User: The target is an ETS domain-containing protein from Protostomia.

Target sequence: IDVNISLWQFLLELLMSETRKDLLDWTDAKGEFKLIKAEEVAKLWGIRKNKPKMNYDKLSRALRYYYDRNIMKKVPGKKFSYQFVN

Starting nanobody, numbered sequentially along the chain: EVQLVESGGGLVQPGGSLRLSCAASGVTGSIYLRGWFRQAPGKGREFVATHTSHKGTSRTNYADSVKGRFTISRDNAGNSVYLQMNSLRAEDTAVYYCLFVIISYDDDDNPRLYWGQGTQVTVSS

Predicted starting complex, target first:
């Protein structure tokens, strides 16, 4: 397992493989996805990075760094929903 | 800036075939992913097929609804992506969008998603 993987790559891998649609899936809008079971997604991310104390609070903080880098944005008014920017 | 030009959509009878093309210009980075999505009237955007290239390894993935009927491919340079659609059904009717995910240089923490304008595919008798 490549522990140098970025959070956005990890999320895209799950979304494109369709292996965990119970945990996260695309929504109606272009590039928008929802963390259906956000803490379970955070657990998977923690396993992938060998960080057993990973949780959604930490994952969501990491996603906020993507806003300034114009990689993702939070979807206003929708819980646990994010959108890849372009 | 990266621009994507889609082509190959149209009206076709059930059981027919179409080949979609998407050509990228202005690419100034590493292409991590090439893909196709579709959006039918009144529905959300649905994944169709992707080709991912990462660290010398490539993978293709297909939505269950199109496996065995659709094939994703690309040219040798990697700036064009294709979708061969066989055995088309009415439920394949949608606007099809190509997607490129490009990392602007060696920093894999800076991806950009580029979407095409869409090409209409209509499967109707």
């Amino acid at each position: 397992i490549d522990v140098n993987i970025s959070l956005w790559q990890f999320l895209l891998e799950l979304l494109m493989s369709e292996t965990r649609k119970d945990l996260l899936d695309w929504t109606d809008a272009k590039g928008e996805f929802k963390l259906i079971k956000a803490e379970e997604v955070a657990k998977l991310w923690g396993i992938r990075k060998n960080k057993p104390k990973m949780n959604y609070d930490k994952l969501s903080r990491a996603l906020r760094y993507y806003y300034d880098r114009n990689i993702m944005k939070k979807v206003p008014g929708k819980k646990f929903s994010y959108q890849f920017v372009n | 800036e990266v621009q994507l030009v889609e082509s190959g959509g149209g009206l076709v009878q059930p059981g027919g075939s179409l080949r979609l093309s998407c050509a990228a210009s202005g690419v100034t980075g590493s292409i991590y992913l090439r893909g196709w999505f579709r959006q039918a009237p009144g529905k959300g955007r649905e994944f169709v097929a992707t080709h991912t290239s990462h660290k010398g390894t490539s993978r293709t993935n297909y939505a269950d609804s199109v496996k065995g009927r659709f094939t994703i491919s690309r040219d040798n340079a990697g700036n064009s992506v294709y979708l061969q659609m066989n055995s088309l059904r009415a439920e394949d009717t949608a606007v099809y969008y190509c997607l490129f995910v490009i990392i602007s240089y060696d920093d894999d923490d800076n991806p950009r998603l580029y979407w095409g304008q869409g090409t209409q595919v209509t499967v109707s008798s």

Advisor: All structures and outcomes here are computed predictions, and none is confirmed by experiment.

User: Round 1 changes the binder's S to R at position 30 and R to Q at position 34. Neither CDR1 residue has a steady contact with the target. What happens?

Advisor: Predicted affinity increases, and this design becomes the current lead. The new residues also lack steady contacts, but binder D109 gains a hydrogen bond to target W8, while binder E46 comes near the like-charged target E18. Any benefit is probably indirect and can't be assigned to either edit.

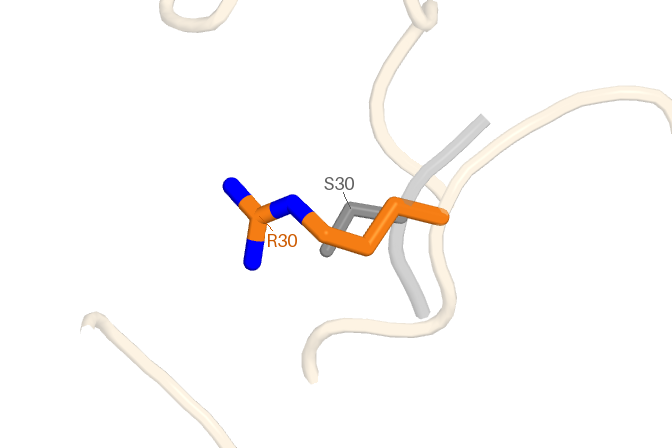
S to R at position 30, with no target residue near enough to draw; close-ups show old side chains in gray, new ones in orange and target residues in blue. Each close-up shows one of several predicted models, with close polar atoms joined by dashes; only those that persist from model to model count as bonds in the text.

User: In CDR3, binder L113 rests against target F84. What does L to H at position 113 do?

Advisor: It sharply decreases predicted affinity, so leucine stays. No reliable bound arrangement emerges. A polar imidazole plausibly makes a poor substitute for a hydrocarbon side chain beside that phenylalanine.

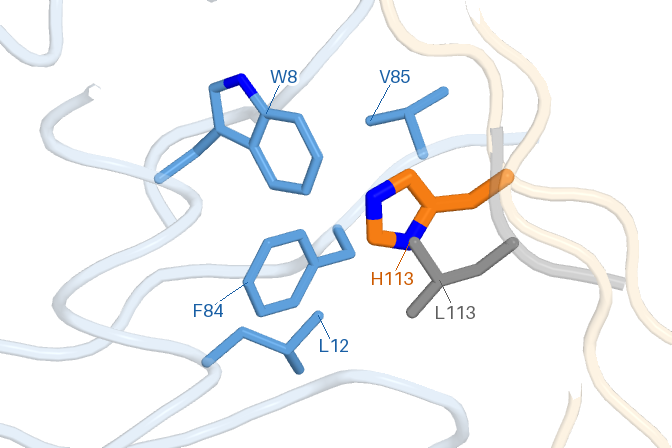
L to H at position 113, with target W8, L12, F84 and V85.

User: Round 3 combines T to I at position 52, S to N at position 53 and I to T at position 103. Of the old residues, only I103 has a steady partner, target W8. How does it fare?

Advisor: Predicted affinity increases, and all three edits join the current lead. The smaller T103 still lies against target W8, I52 grazes target E13, and N53 makes no lasting contact. These modest differences don't reveal which edit helps.

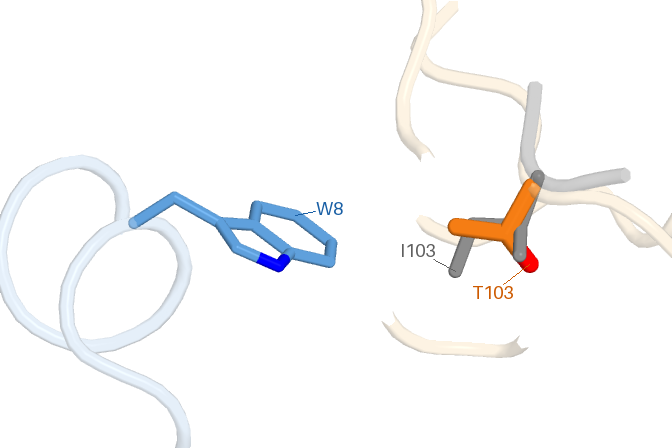
I to T at position 103, with target W8.

User: What about L to M at position 99 with P to S at position 111? Binder L99 brushes target M16, and P111 sits against target W8 and I71.

Advisor: There is a large decrease in predicted affinity, and both edits are dropped. The binder can't be placed with confidence. Serine may sacrifice proline's nonpolar surface and backbone rigidity, though the methionine could also contribute.

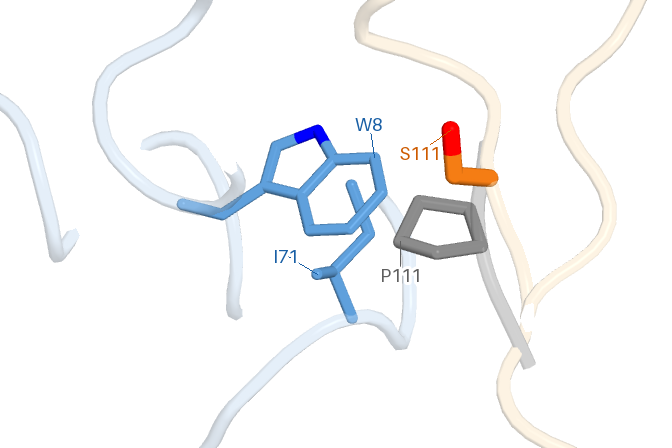
P to S at position 111, with target W8 and I71.

User: Round 5 is L to I at position 113, the leucine touching target F84. What follows?

Advisor: Predicted affinity decreases, leaving the current lead in place. Binder I113 still meets target F84, and binder L99 gains contact with target M16. Since isoleucine is similarly hydrophobic but branches nearer the backbone, shape seems to matter here as well as greasiness.

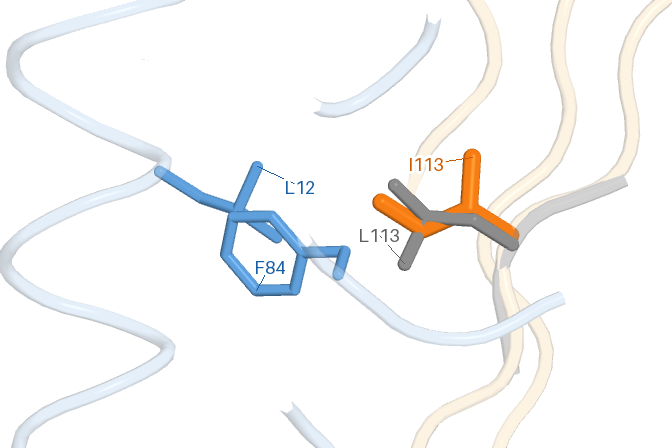
L to I at position 113, with target L12 and F84.

User: And P to F at position 111, replacing the proline against target W8 and I71?

Advisor: This edit decreases predicted affinity and is discarded. The phenylalanine keeps both partners and reaches target F84, and other CDR3 residues gain contacts with target W8 and Y65. However, binder D109 loses its salt bridge and backbone hydrogen bond to target R69. The larger ring may rearrange the loop, trading polar bonds for less useful packing.

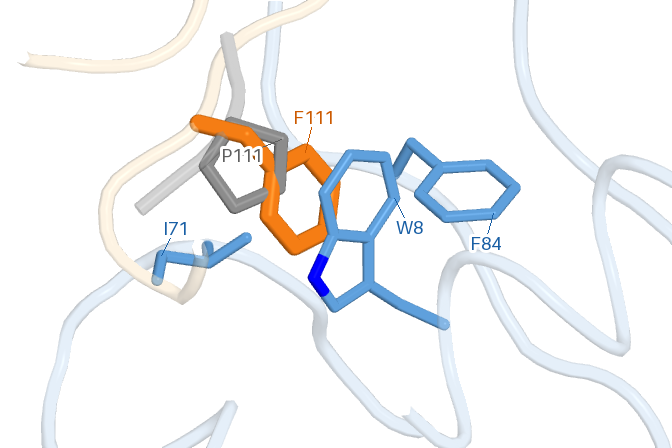
P to F at position 111, with target W8, I71 and F84.

User: Round 7 makes I to V at position 31, T to E at position 103 and D to E at position 108. Binder I31 has no steady partner, T103 leans on target W8, and D108 skims that ring. The result?

Advisor: Predicted affinity decreases, and none is kept. V31 stays out of contact, E108 still skims target W8, and E103 only grazes target W8 and Q9. A carboxylate probably suits the tryptophan less well than threonine does, but that edit isn't isolated.

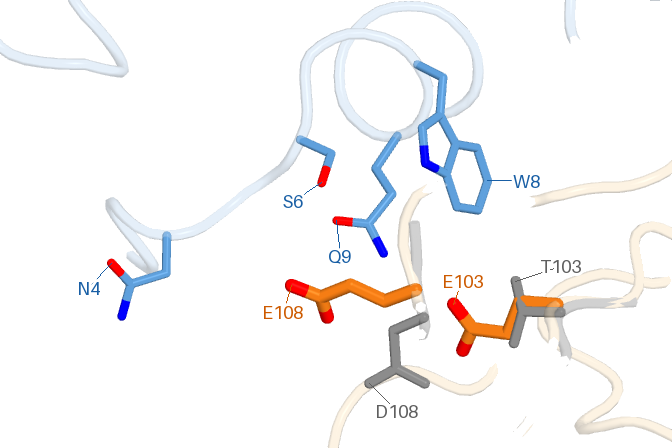
T to E at position 103 and D to E at position 108, with target N4, S6, W8 and Q9.

User: Next come I to W at position 52, T to V at position 103 and D to S at position 109. Binder I52 grazes target E13, and T103 touches target W8. Binder D109 hydrogen-bonds to target S6, W8 and R69, and pairs with that arginine's charge. What happens?

Advisor: The set decreases predicted affinity, so the current lead stands. W52 lies against target E13 and M16, and V103 retains target W8, but S109 keeps only a faint contact with target R69. Binder D107 also loses its salt bridge to that arginine. The lost polar network likely outweighs the added packing.

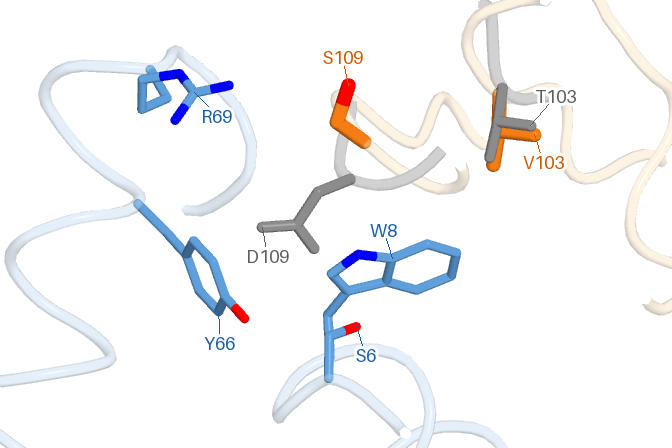
D to S at position 109 and T to V at position 103, with target S6, W8, Y66 and R69.

User: Round 9 tries H to N at position 54, D to M at position 109 and P to V at position 111. Binder H54 brushes target D2 and Q9, D109 holds that polar network, and P111 meets target W8 and I71. What is predicted?

Advisor: Predicted affinity decreases steeply, and the edits are set aside. N54 brushes target Q9 and V111 keeps proline's partners, while M109 exchanges the polar bonds for contact with target Y66. Losing aspartate's charge, proline's rigidity or both could be responsible.

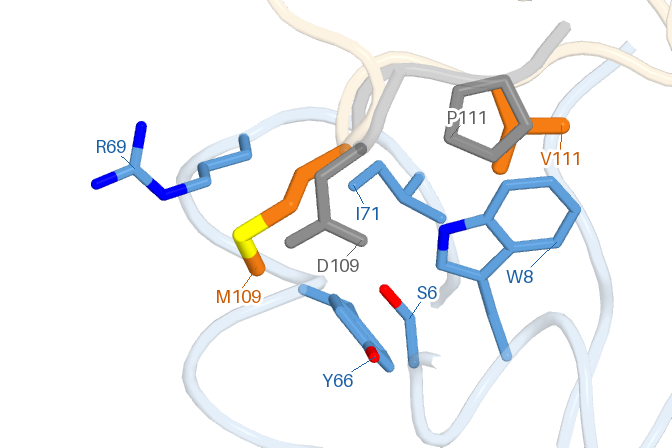
D to M at position 109 and P to V at position 111, with target S6, W8, Y66, R69 and I71.

User: In CDR1, binder L33 presses on target M16. What comes of L to G at position 33?

Advisor: Predicted affinity increases, making this the current lead. Glycine hardly reaches target M16, and binder F37 loses contact with it. In exchange, binder I52 and V101 close against the methionine, and binder T50 hydrogen-bonds to its backbone. Removing the leucine may give the methionine room to settle among these neighbors.

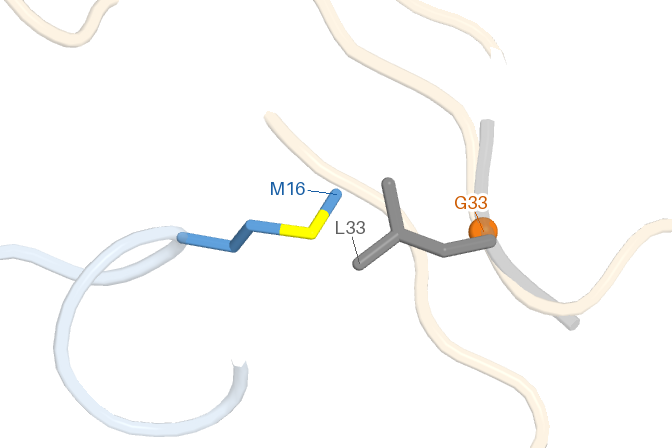
L to G at position 33, with target M16.

User: Then G to S at position 33, where glycine only just reaches target M16?

Advisor: Predicted affinity is essentially unchanged, and glycine remains. Serine touches the methionine just as lightly, though binder V101 loses its contact there. Either small residue appears to be tolerated.

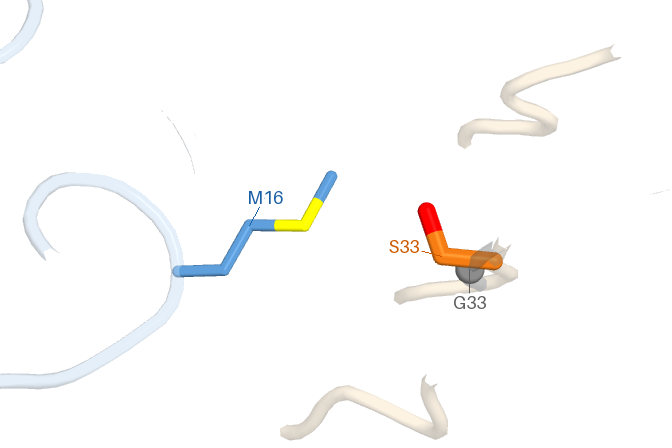
G to S at position 33, with target M16.

User: Round 12 is R to F at position 112. This CDR3 arginine lightly touches target N70, V85 and N86. How does it go?

Advisor: Predicted affinity decreases greatly, so arginine is retained. F112 merely brushes target N86. Binder D109 loses its salt bridge to target R69 and hydrogen bonds to target S6 and W8, gaining a backbone bond to the tryptophan instead. The binder's arginine may therefore support the loop's arrangement despite making little contact itself.

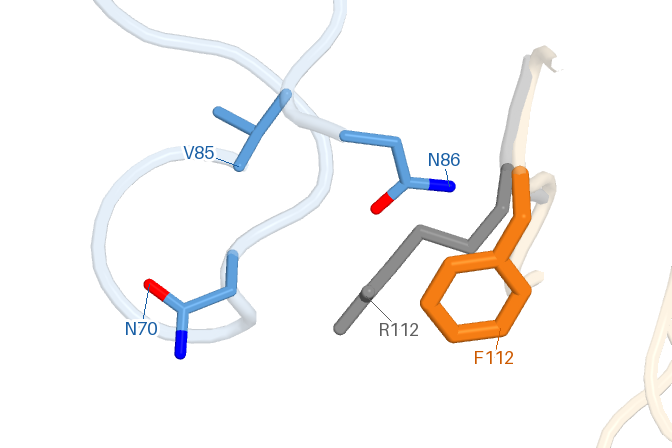
R to F at position 112, with target N70, V85 and N86.

User: What about S to T at position 58, a CDR2 residue with no steady target partner?

Advisor: The edit increases predicted affinity and enters the current lead. T58 has no steady partner either. Binder F37 regains target M16, and binder R45 is no longer close to the like-charged target K30. Both shifts could help, but the contacts don't explain how threonine would cause them.

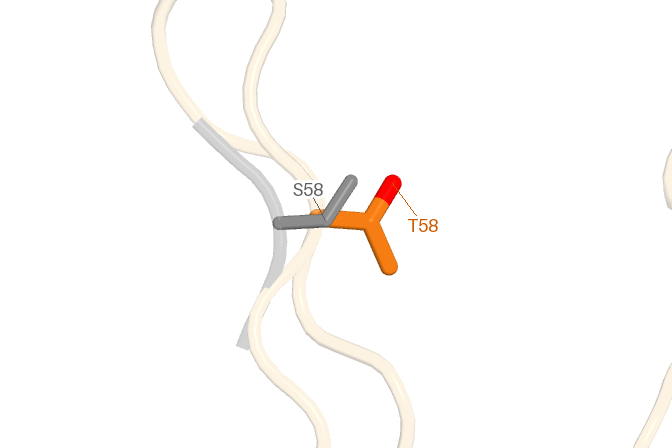
S to T at position 58, with no target residue near enough to draw.

User: Round 14 pairs I to L at position 52 with P to D at position 111. Binder I52 rests on target M16, and P111 on target W8 and I71. The outcome?

Advisor: A large decrease in predicted affinity rules out the pair, and no dependable complex is modelled. Placing a charge against nonpolar side chains is a likely cost, although the leucine's share is unknown.

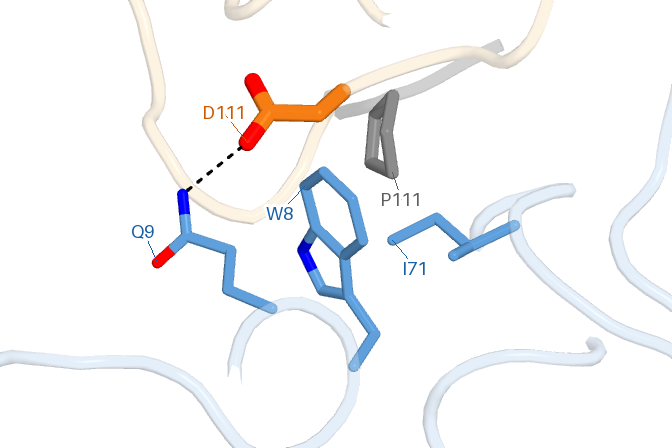
P to D at position 111, with target W8, Q9 and I71.

User: Now take L to F at position 99, V to I at position 101 and L to V at position 113. Binder L99 contacts target M16, V101 contacts target L12 and M16, and L113 contacts target L12, W26 and F84. What changes?

Advisor: Predicted affinity decreases sharply, and the current lead holds. F99 keeps target M16, but I101 retains only target L12, and V113 only target F84. Binder T50 also loses its bond to the methionine's backbone. Together, the edits seem to spoil a close hydrophobic fit.

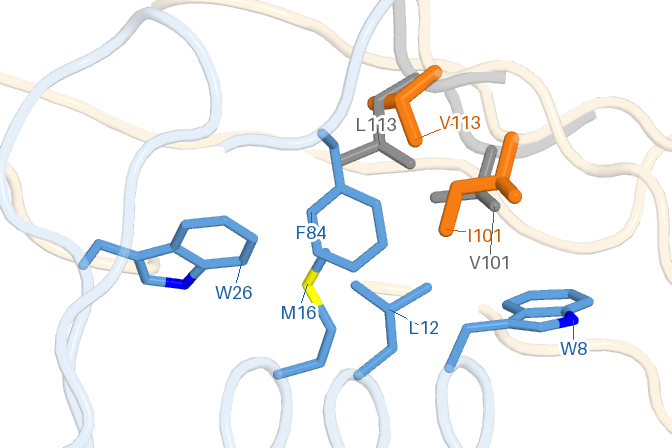
L to V at position 113 and V to I at position 101, with target W8, L12, M16, W26 and F84.

User: Binder N110 skims target R69 and I71. What does N to Q at position 110 bring?

Advisor: Predicted affinity stays about level, so the edit isn't adopted. The longer glutamine hydrogen-bonds to the backbone of target R69 and lies against target I71, while binder K55 loses its packing with target D2. Gains and losses may cancel.

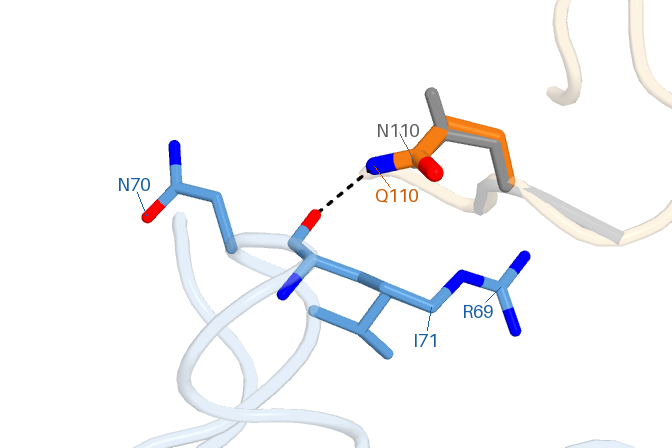
N to Q at position 110, with target R69, N70 and I71.

User: Round 17 combines D to Y at position 109 with R to F at position 112. Binder D109 bonds to target S6, W8 and R69, and R112 now hydrogen-bonds to the backbone of target N70. How does it fare?

Advisor: Predicted affinity decreases, and neither edit is carried forward. Y109 only grazes target W8, while F112 rests on target N86. New contacts, including a backbone hydrogen bond between binder L113 and target N86, apparently don't repay the lost polar bonds.

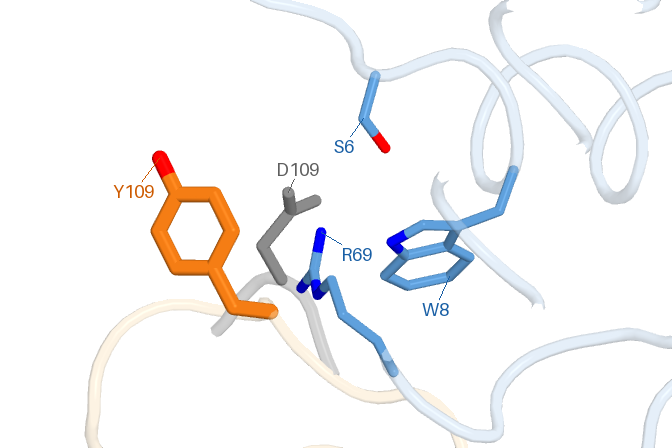
D to Y at position 109, with target S6, W8 and R69.

User: Which design is best overall, and what does this target want?

Advisor: The current lead from round 13 is best, with a large increase in predicted affinity over the start. It carries R30, G33, Q34, I52, N53, T58 and T103.

Final sequence: EVQLVESGGGLVQPGGSLRLSCAASGVTGRIYGQGWFRQAPGKGREFVATHINHKGTTRTNYADSVKGRFTISRDNAGNSVYLQMNSLRAEDTAVYYCLFVITSYDDDDNPRLYWGQGTQVTVSS

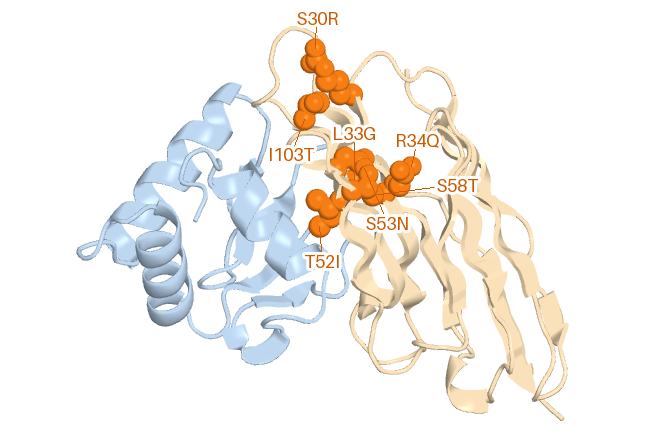
The final complex, with the target in pale blue, the binder in pale orange and side chains that differ from the start as orange spheres.

The predictions favor closely fitted nonpolar contacts along the target helix bearing W8, L12 and M16. Binder Y32, T103 and P111 cover target W8, and binder L113 spans target L12, W26 and F84. Binder F37, F47, T50, I52, L99 and V101 surround target M16, apparently helped by a small residue at binder position 33.

They also favor aspartate at binder position 109, bonding to target S6, W8 and R69, and arginine at binder position 112. Binder D107, K55 and R59 add salt bridges to target R69, D2 and E13, respectively.

The predictions argue against replacing binder P111 or L113, even with other hydrophobic residues, and against phenylalanine at position 112 or restoring leucine at position 33. Removing the charge at position 109 also looks unfavorable, though it is only tried alongside other edits. Extra packing is disfavored when it costs the polar network around target R69.